An arginine on one strand of the target, a DUF3025 domain-containing protein from unclassified Betaproteobacteria, offers a binder both a charged tip for hydrogen bonds and a long stem to lean against. Nearby lie a hydrophobic patch, another strand and a helix. The binder is a 126-residue nanobody. Every structure here is a prediction, and every outcome is inferred from those structures, with nothing measured.

Target sequence: MWRNPRRRLGLCSDRLFLSRNRVIPLQPCADAAEWRAALDALPGVLLSLKCREASVVLADQFVRYALLPWNAAIKSEEQWIALARHRLAAIHGPLAAEWEVRLADTAPMGPRLACAVDRALIEALASAFVAANVRLVSVQPFLIAAFNRIRKQIGNGSCWLVVEEPGRLTLAFIQRGVWIAIRSRRADPRWREMLPELIERESAFLALSAPCTRVIVCAQGDFDTADYEAWDAKAVSYGEMALAWE

Starting nanobody: EVQLVESGGGVVQPGGSLRLSCAASGFTLSDYPMYWYRQAAGIERELIASILTSGTTSYVDSVKGRFTISRDNSENTMYLQMNSLRAEDTGLYYCARLTKPPSFFDVSAGINQLYWGQGTLVTVSS

Predicted structure:
Amino acid sequence: MWRNPRRRLGLCSDRLFLSRNRVIPLQPCADAAEWRAALDALPGVLLSLKCREASVVLADQFVRYALLPWNAAIKSEEQWIALARHRLAAIHGPLAAEWEVRLADTAPMGPRLACAVDRALIEALASAFVAANVRLVSVQPFLIAAFNRIRKQIGNGSCWLVVEEPGRLTLAFIQRGVWIAIRSRRADPRWREMLPELIERESAFLALSAPCTRVIVCAQGDFDTADYEAWDAKAVSYGEMALAWE
Amino acid sequence: EVQLVESGGGVVQPGGSLRLSCAASGFTLSDYPMYWYRQAAGIERELIASILTSGTTSYVDSVKGRFTISRDNSENTMYLQMNSLRAEDTGLYYCARLTKPPSFFDVSAGINQLYWGQGTLVTVSS
């Protein structure tokens, strides 16, 4: 029997992405972890796919980010992780102790991006794959997957990368392939109207010498670039970004 | 050295109860998700229950409501309380642990490889 190809799955609080045209809606439970509905559905989905292995992209709503400035005094990966944990705890409080923390691959001697995911989520994910007898080969935060997709497109330039998910808006500024800033916040239902002001505010905070008008938006909600004529705005399908093969 | 030792199996009548134990050594049991599997004659091992480091549990439908997985971190031991036993519950019961702590990004070789105990036999005879 031929083996099924490797699958890529996108996990969000209120839906699963299985392919560009296949999205499984979920019913989130208000008194459970935001990822609970996705993980409850996952074993049945994995069995129905009849694949031998899969990769997972996690919605940014499940991830916390901290950008760590380069520091030549830090000599080991363990020291970098410890710094990341300390920074995340300063931002998010003692619950950060329950998080699994990893550093994304980045350019040498540049800022390092720390990513944190609830340990319970990662364990539930591993257990769902164990239960389905499917090999779990990769787990990526959505922001990282999106960055890797657009890296070639922006080259040595600058870009705002905006990710919108239900209840969550993430803004990242990338310059010459390097993370300069990442901000996450609760999404106002009117985030589309507020986005230009949010980007201007973040640009001022960074003291950027030249304004960056290139904006790439990955939204689960509606987004129309016609509303952003003063900008070099581009919309990219959230589902396609979550499911793109490298 | 990682060791998992199951005990508590035996012969019991339908409707009876047993409590299985899995004593762990060489690691701290509460740092890993833990699993119970069973294997009936001529069938592949099946996952029946899991417990995460948080204490969150899950069960396969065939045992839900009858079996309870738990742990005692001070004794470094996991348990499976089996109630309302049926003839089809007869089999060899194993505890298992992932060979690596679950993580994300590059999980090369997969994170679902398991260390196993030797098993304990449960016989439900009518």

Numbering runs sequentially along each chain and follows no antibody scheme. At the start, Phe104 and Phe105 in the binder's CDR3 loop lie against that arginine, Arg102, and the target's Cys115 and Pro141. CDR1 and CDR2 meet the target helix around Glu123 and Ser127. Each trial makes replacements in the parent sequence, meaning the best nanobody so far.

Would a variant changing proline 33 to tyrosine, tyrosine 35 to glutamine, phenylalanine 104 to isoleucine and valine 107 to glutamate be preferred? No, the parent sequence is predicted to bind far better. There, binder Pro33 and Tyr35 meet the helix, Phe104 covers the hydrophobic patch, and Val107 rests on target Leu136. The variant cannot be placed reliably, and the blame cannot be divided among its replacements.

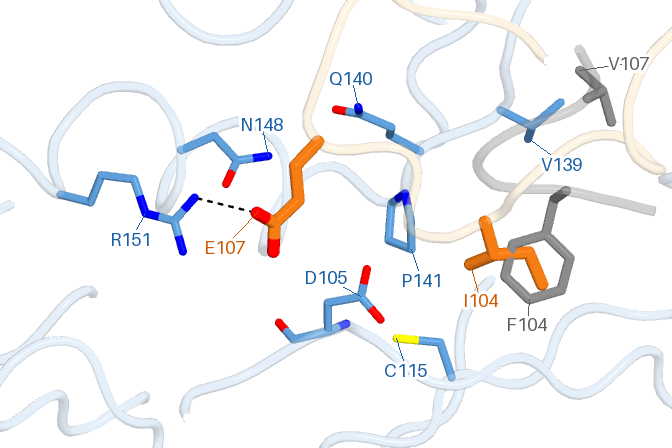
Phenylalanine 104 to isoleucine and valine 107 to glutamate, with old side chains gray, new ones orange, and target residues including Cys115, Val139 and Pro141 blue. Throughout, dashed lines are the polar contacts of just the one model drawn; the text follows the consensus of the predictions, so the two can differ.

How does changing serine 103 to glycine, phenylalanine 105 to arginine, alanine 109 to valine and isoleucine 111 to leucine affect the binder? It is expected to underperform badly. Glycine lacks the hydroxyl that binder Ser103 offers target Glu100 and Arg102, and the new arginine may be repelled by Arg102. No dependable pose emerges to check either idea.

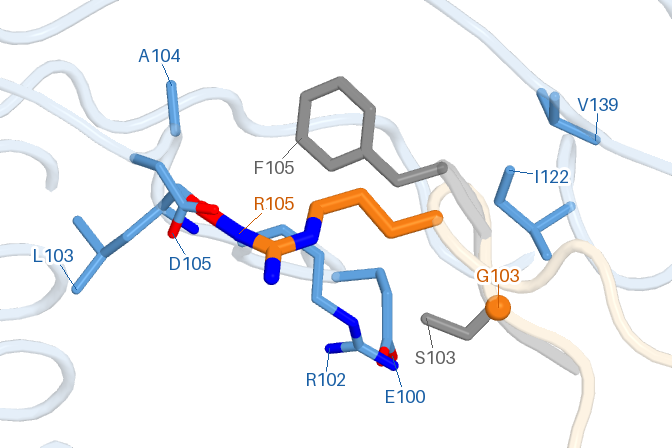
Phenylalanine 105 to arginine and serine 103 to glycine, near target Glu100, Arg102 and Val139.

Would you keep or drop a variant changing serine 108 to asparagine and asparagine 112 to aspartate? Keep it; predicted binding improves, and it becomes the parent sequence. In CDR3, Ser108 only grazes target Val137, whereas Asn108 hydrogen-bonds to target Arg135 and pairs its backbone with Leu136 and Val137. Binder Val107 and Ala109 gain backbone bonds to the same strand. This pairing plausibly outweighs the bond that position 112 loses to target Val134, though neither replacement is tested alone.

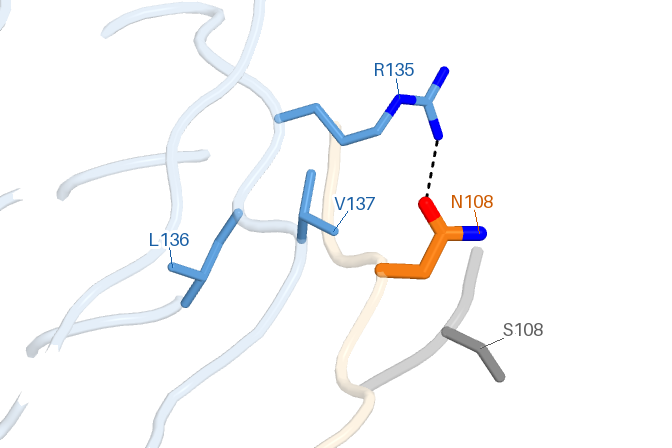
Serine 108 to asparagine beside target Arg135, Leu136 and Val137, with the old binder laid onto the new pose.

Consider leucine 52 to tyrosine, serine 103 to asparagine, phenylalanine 104 to tyrosine and aspartate 112 to tyrosine. Do they raise, lower or preserve binding? They lower it sharply in the prediction, leaving the pose uncertain. Binder Leu52 and Asp112 have little contact to lose, while Ser103 and Phe104 are closely engaged. Extra bulk or a buried hydroxyl there could be costly.

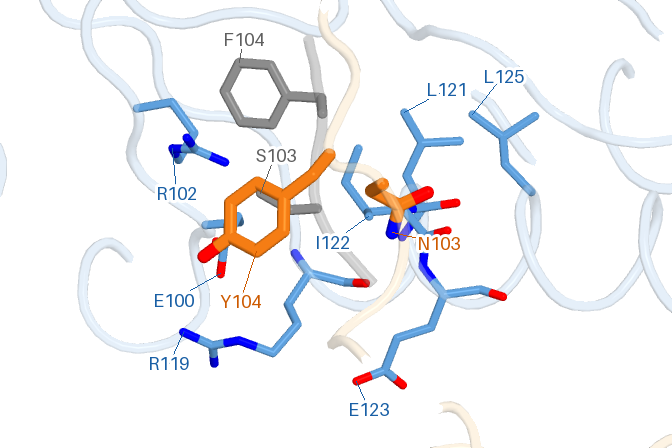
Phenylalanine 104 to tyrosine and serine 103 to asparagine, laid onto the earlier pose near target Glu100, Arg102 and Ile122.

Would leucine 52 to phenylalanine, valine 107 to proline, asparagine 108 to serine and aspartate 112 to glycine engage the target better? No, the computation strongly favors the parent sequence and finds no convincing placement for the variant. Binder Val107 and Asn108 both pair with the target strand. Proline has no backbone amide hydrogen to donate, so it may disrupt that pairing, while serine may fall short of target Arg135.

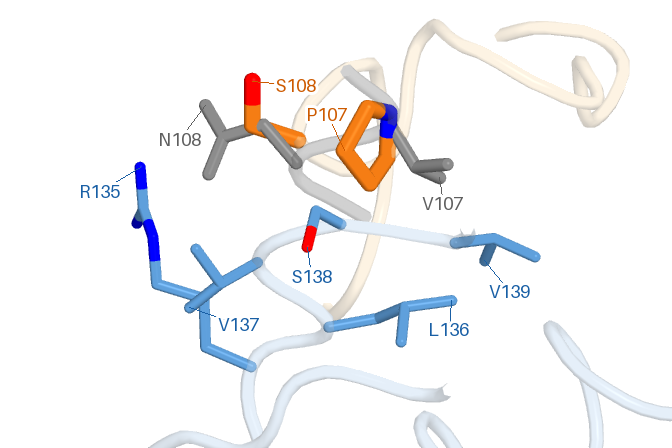
Valine 107 to proline and asparagine 108 to serine, along target Arg135 through Val139.

What do phenylalanine 104 to isoleucine and leucine 114 to isoleucine do to the design? It is predicted to underperform the parent sequence. Binder Ile104 still meets target Cys115, Val117 and Pro141, but loses the ring's reach to Ile122 and Val139. Hydrogen bonds from binder Ser103 and Val107 also disappear. Position 114 only brushes target Val130 either way, so the shape of residue 104 is the likelier cause.

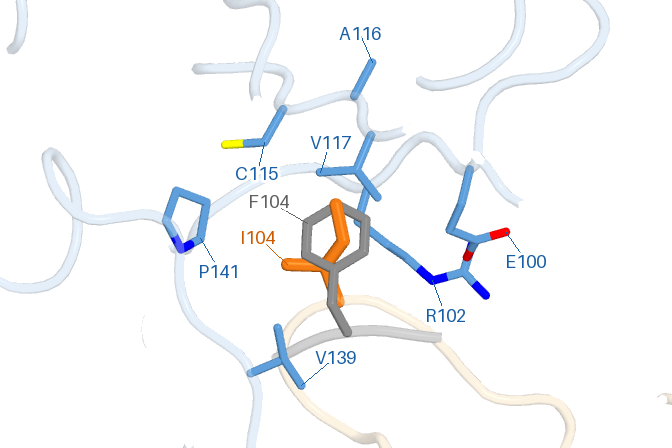
Phenylalanine 104 to isoleucine among target Arg102, Cys115, Val117 and Pro141.

Is a variant changing alanine 109 to serine and isoleucine 111 to serine worth keeping? Either choice would do; predicted binding hardly shifts, and the parent sequence stays. Binder position 109 loses its backbone bond to target Leu136, and position 111 trades a faint contact with target Asn133 for one with Arg135. Neither original side chain seems essential.

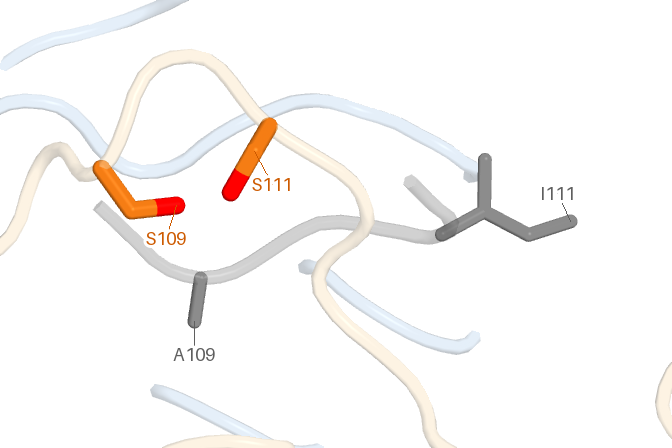
Alanine 109 to serine and isoleucine 111 to serine, with the old binder laid onto the new pose and no target residue close enough to draw.

Take serine 103 to methionine, asparagine 108 to glutamate, aspartate 112 to glutamine and leucine 114 to tyrosine. Does binding rise, fall or hold? Computed binding falls steeply. The hydrogen bonds from binder Ser103 to target Glu100 and Arg102 are at stake, as is the one from binder Asn108 to target Arg135. Glutamate might seem a natural partner for arginine, but no trustworthy pose shows that pairing.

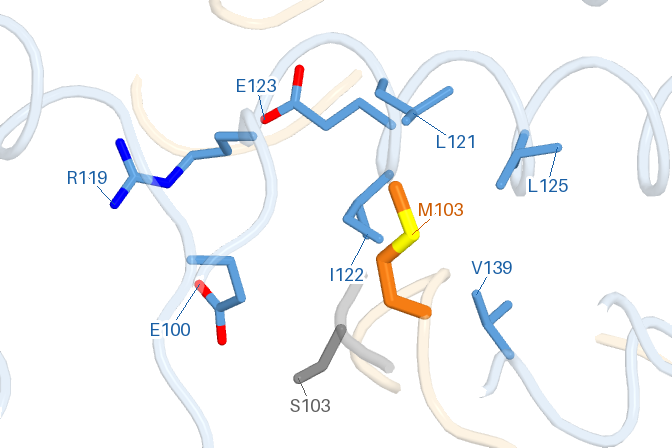
Serine 103 to methionine, laid onto the earlier pose near target Glu100, Ile122 and Glu123.

Would a variant changing phenylalanine 104 to leucine and aspartate 106 to asparagine be preferred? Yes, it is predicted to bind better, and both replacements carry forward. Binder Leu104 retains contact with target Arg102, Cys115, Val117 and Val139, while position 106 still only skims target Val137. Leucine branches farther from the backbone than isoleucine and may fit more comfortably. Yet binder Ser103 loses its hydrogen bonds, so the contacts do not readily explain the gain, and removing the charge at 106 could also contribute.

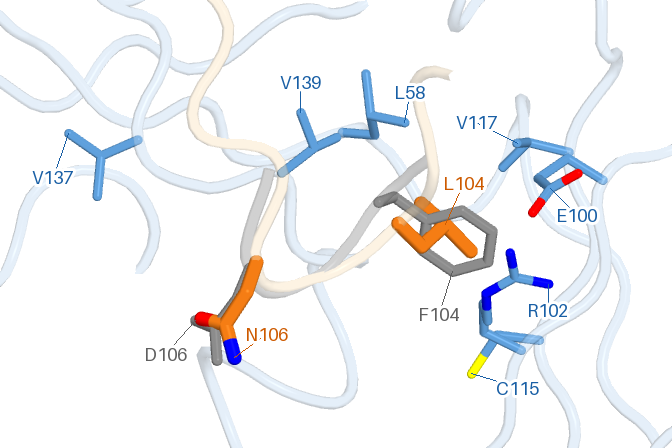
Phenylalanine 104 to leucine and aspartate 106 to asparagine, with target Arg102, Cys115, Val117, Val137 and Val139.

How does the binder fare with proline 102 to phenylalanine and valine 107 to lysine? It is expected to trail the parent sequence by a wide margin, and its position is unresolved. Binder Pro102 sits against Ile122, Glu123 and Ala126 of the target helix, where a large ring may not fit. Lysine also brings charge to a spot bordered by target Leu136 and Val139.

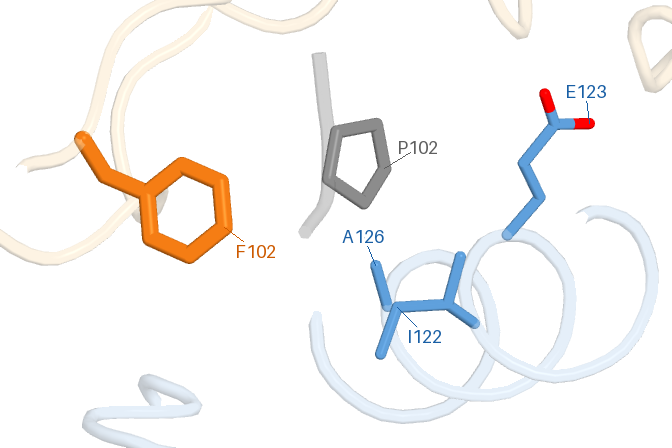
Proline 102 to phenylalanine, laid onto the earlier pose beside target Ile122, Glu123 and Ala126.

Would you keep or drop proline 33 to lysine, threonine 53 to asparagine, serine 103 to isoleucine and asparagine 106 to tyrosine? Drop them; modelled binding suffers greatly. In the parent sequence, Pro33 and Thr53 converge on target Glu123, with the threonine supplying hydrogen bonds. Disturbing them, or crowding target Glu100 and Arg102 with isoleucine, might explain why no clear pose remains.

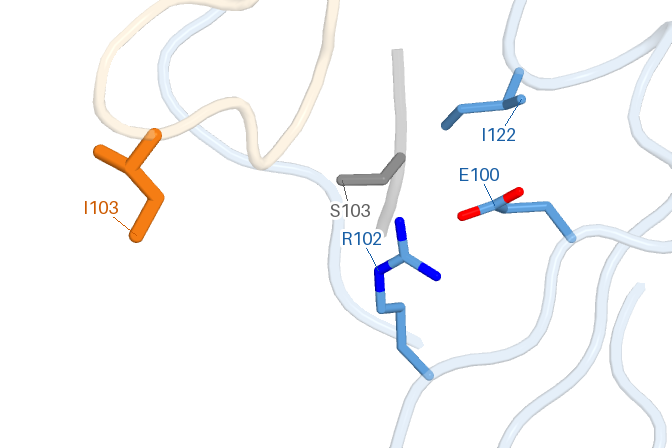
Serine 103 to isoleucine, laid onto the earlier pose near target Glu100, Arg102 and Ile122.

Consider threonine 53 to tyrosine with proline 102 to methionine. Is binding raised, lowered or preserved? It is predicted to be much lower, with no reliable bound arrangement. Both original residues are compact and touch target Glu123. Larger side chains may hold the nanobody off the helix, and losing proline may loosen CDR3.

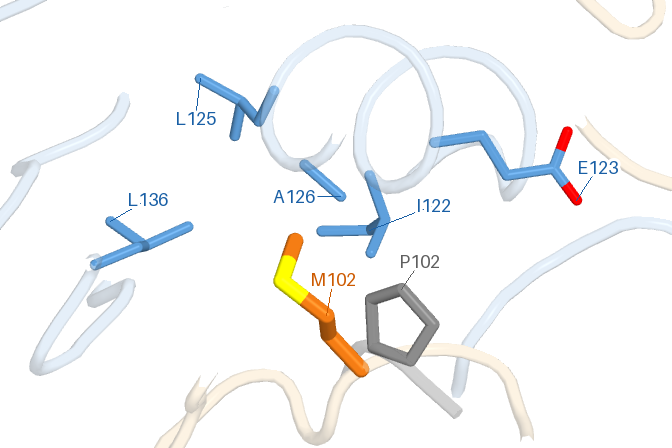
Proline 102 to methionine near target Ile122, Glu123, Ala126 and Leu136.

Would phenylalanine 105 to asparagine with asparagine 106 to tyrosine be the better choice? No, the parent sequence is far ahead in predicted binding. Binder Tyr106 takes over the surface that Phe105 covers in the parent sequence, including target Arg102, Leu103, Ala104 and Pro141. Meanwhile, binder Val107 loses its backbone bond to target Val137, and binder Asn108 its bond to target Leu136. Moving the ring along the loop appears to cost strand pairing.

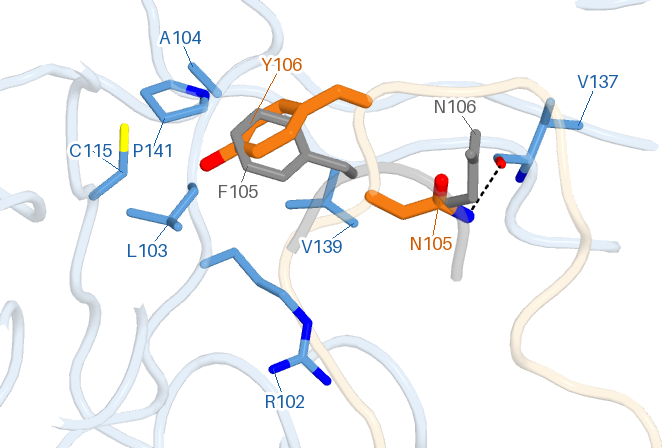
Phenylalanine 105 to asparagine and asparagine 106 to tyrosine, with target Arg102, Val137, Val139 and Pro141.

What is the effect of serine 54 to valine and alanine 109 to serine? The variant is expected to bind less well than the parent sequence. In CDR2, position 54 stays at the fringe of the helix, and in CDR3, Ser109 keeps the backbone bond to target Leu136. Binder Ser103 loses contact with target Glu100, but these small differences give no clear explanation.

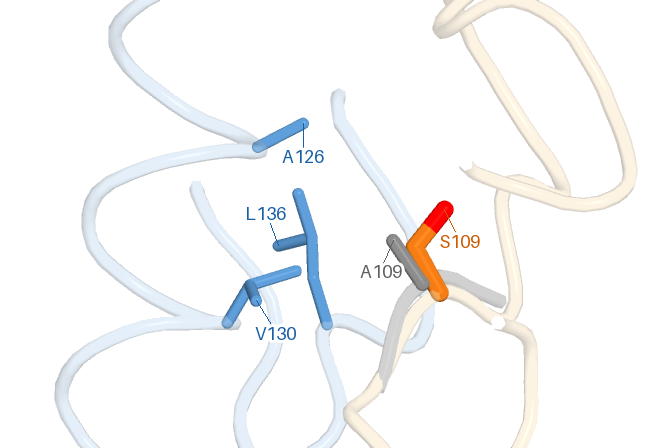
Alanine 109 to serine near target Ala126, Val130 and Leu136.

Should proline 102 to histidine and asparagine 106 to methionine stay or go? They go; computed binding suffers heavily, and the complex is poorly defined. Binder Asn106 scarcely meets the target, so suspicion falls on losing the fit of Pro102 against the helix, although methionine could also disturb the loop.

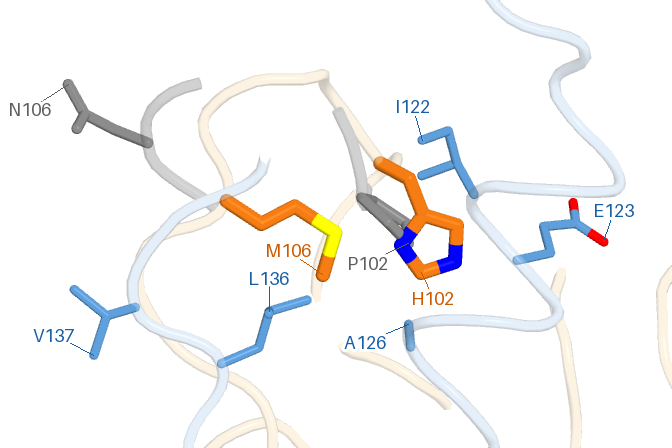
Proline 102 to histidine and asparagine 106 to methionine, with target Ile122, Glu123, Ala126 and Val137.

Take serine 103 to aspartate, leucine 104 to serine, phenylalanine 105 to tyrosine and asparagine 106 to methionine. Do they strengthen, weaken or preserve binding? They are predicted to weaken it greatly. Serine strips hydrophobic bulk from the patch at target Cys115 and Val117, and aspartate may repel target Glu100. Without a settled pose, both remain inferences.

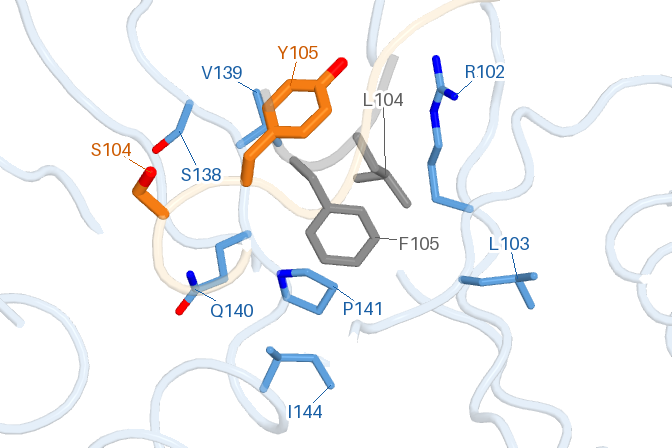
Phenylalanine 105 to tyrosine and leucine 104 to serine, near target Arg102, Val139 and Pro141.

Would a variant changing serine 103 to threonine, phenylalanine 105 to glycine, isoleucine 111 to arginine and glutamine 113 to asparagine be preferred? Yes, it is predicted to bind better and becomes the parent sequence. Binder Gly105 gives up the ring's contacts but keeps the backbone bond to target Val139. Binder Thr103 still rests on target Glu100 and Arg102, and binder Leu104 exchanges target Val139 for Pro141. Positions 111 and 113 stay peripheral, while binder Asp112 loses a salt bridge to target Arg135. Glycine may let the loop settle more easily, but the contacts leave the gain unexplained, and no replacement can take sole credit.

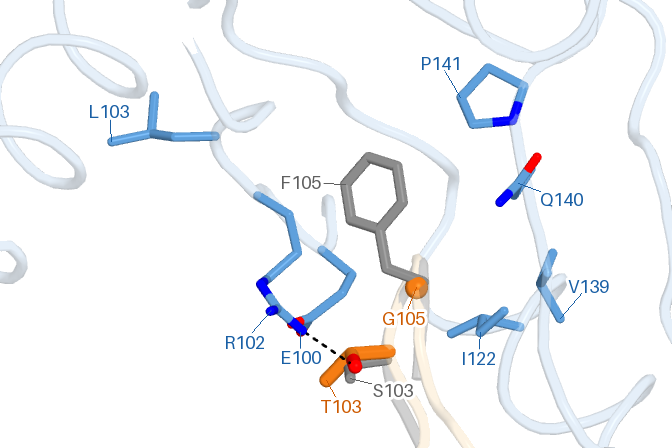
Phenylalanine 105 to glycine and serine 103 to threonine, near target Glu100, Arg102, Val139 and Pro141.

This design is the best overall and is predicted to bind far better than the start. Its replacements all lie in CDR3, giving Thr103, Leu104, Gly105, Asn106, Asn108, Arg111, Asp112 and Asn113.

Final nanobody: EVQLVESGGGVVQPGGSLRLSCAASGFTLSDYPMYWYRQAAGIERELIASILTSGTTSYVDSVKGRFTISRDNSENTMYLQMNSLRAEDTGLYYCARLTKPPTLGNVNAGRDNLYWGQGTLVTVSS

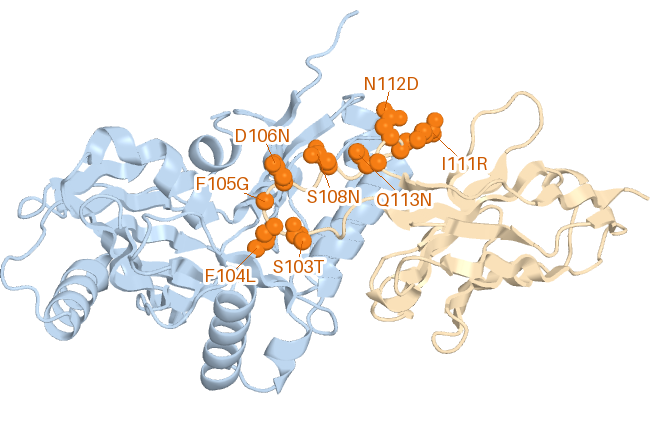
The whole final complex, with the target pale blue, the binder pale orange, and side chains that differ from the start as orange spheres.

The predictions favor a CDR3 that pairs its backbone with the target strand from Leu136 to Val139, through binder positions 105 and 107 to 109. Valine suits 107, and asparagine at 108 adds a bond to target Arg135. Beside target Arg102, they favor a small hydroxyl-bearing residue at binder position 103 and a hydrophobic one at 104, with leucine in the best designs. Position 105 needs no ring, although variants carrying arginine, asparagine or tyrosine there fare poorly.

Against the target helix, the predictions favor keeping binder Pro33, Thr53 and Pro102 around target Glu123, and binder Tyr35 on target Ser127. Because replacements always come in groups, the warnings for single positions are tentative: avoid bulk at binder positions 102, 103 and 106, polar groups at 104, charge or proline at 107, and anything that pulls the loop out of its strand pairing.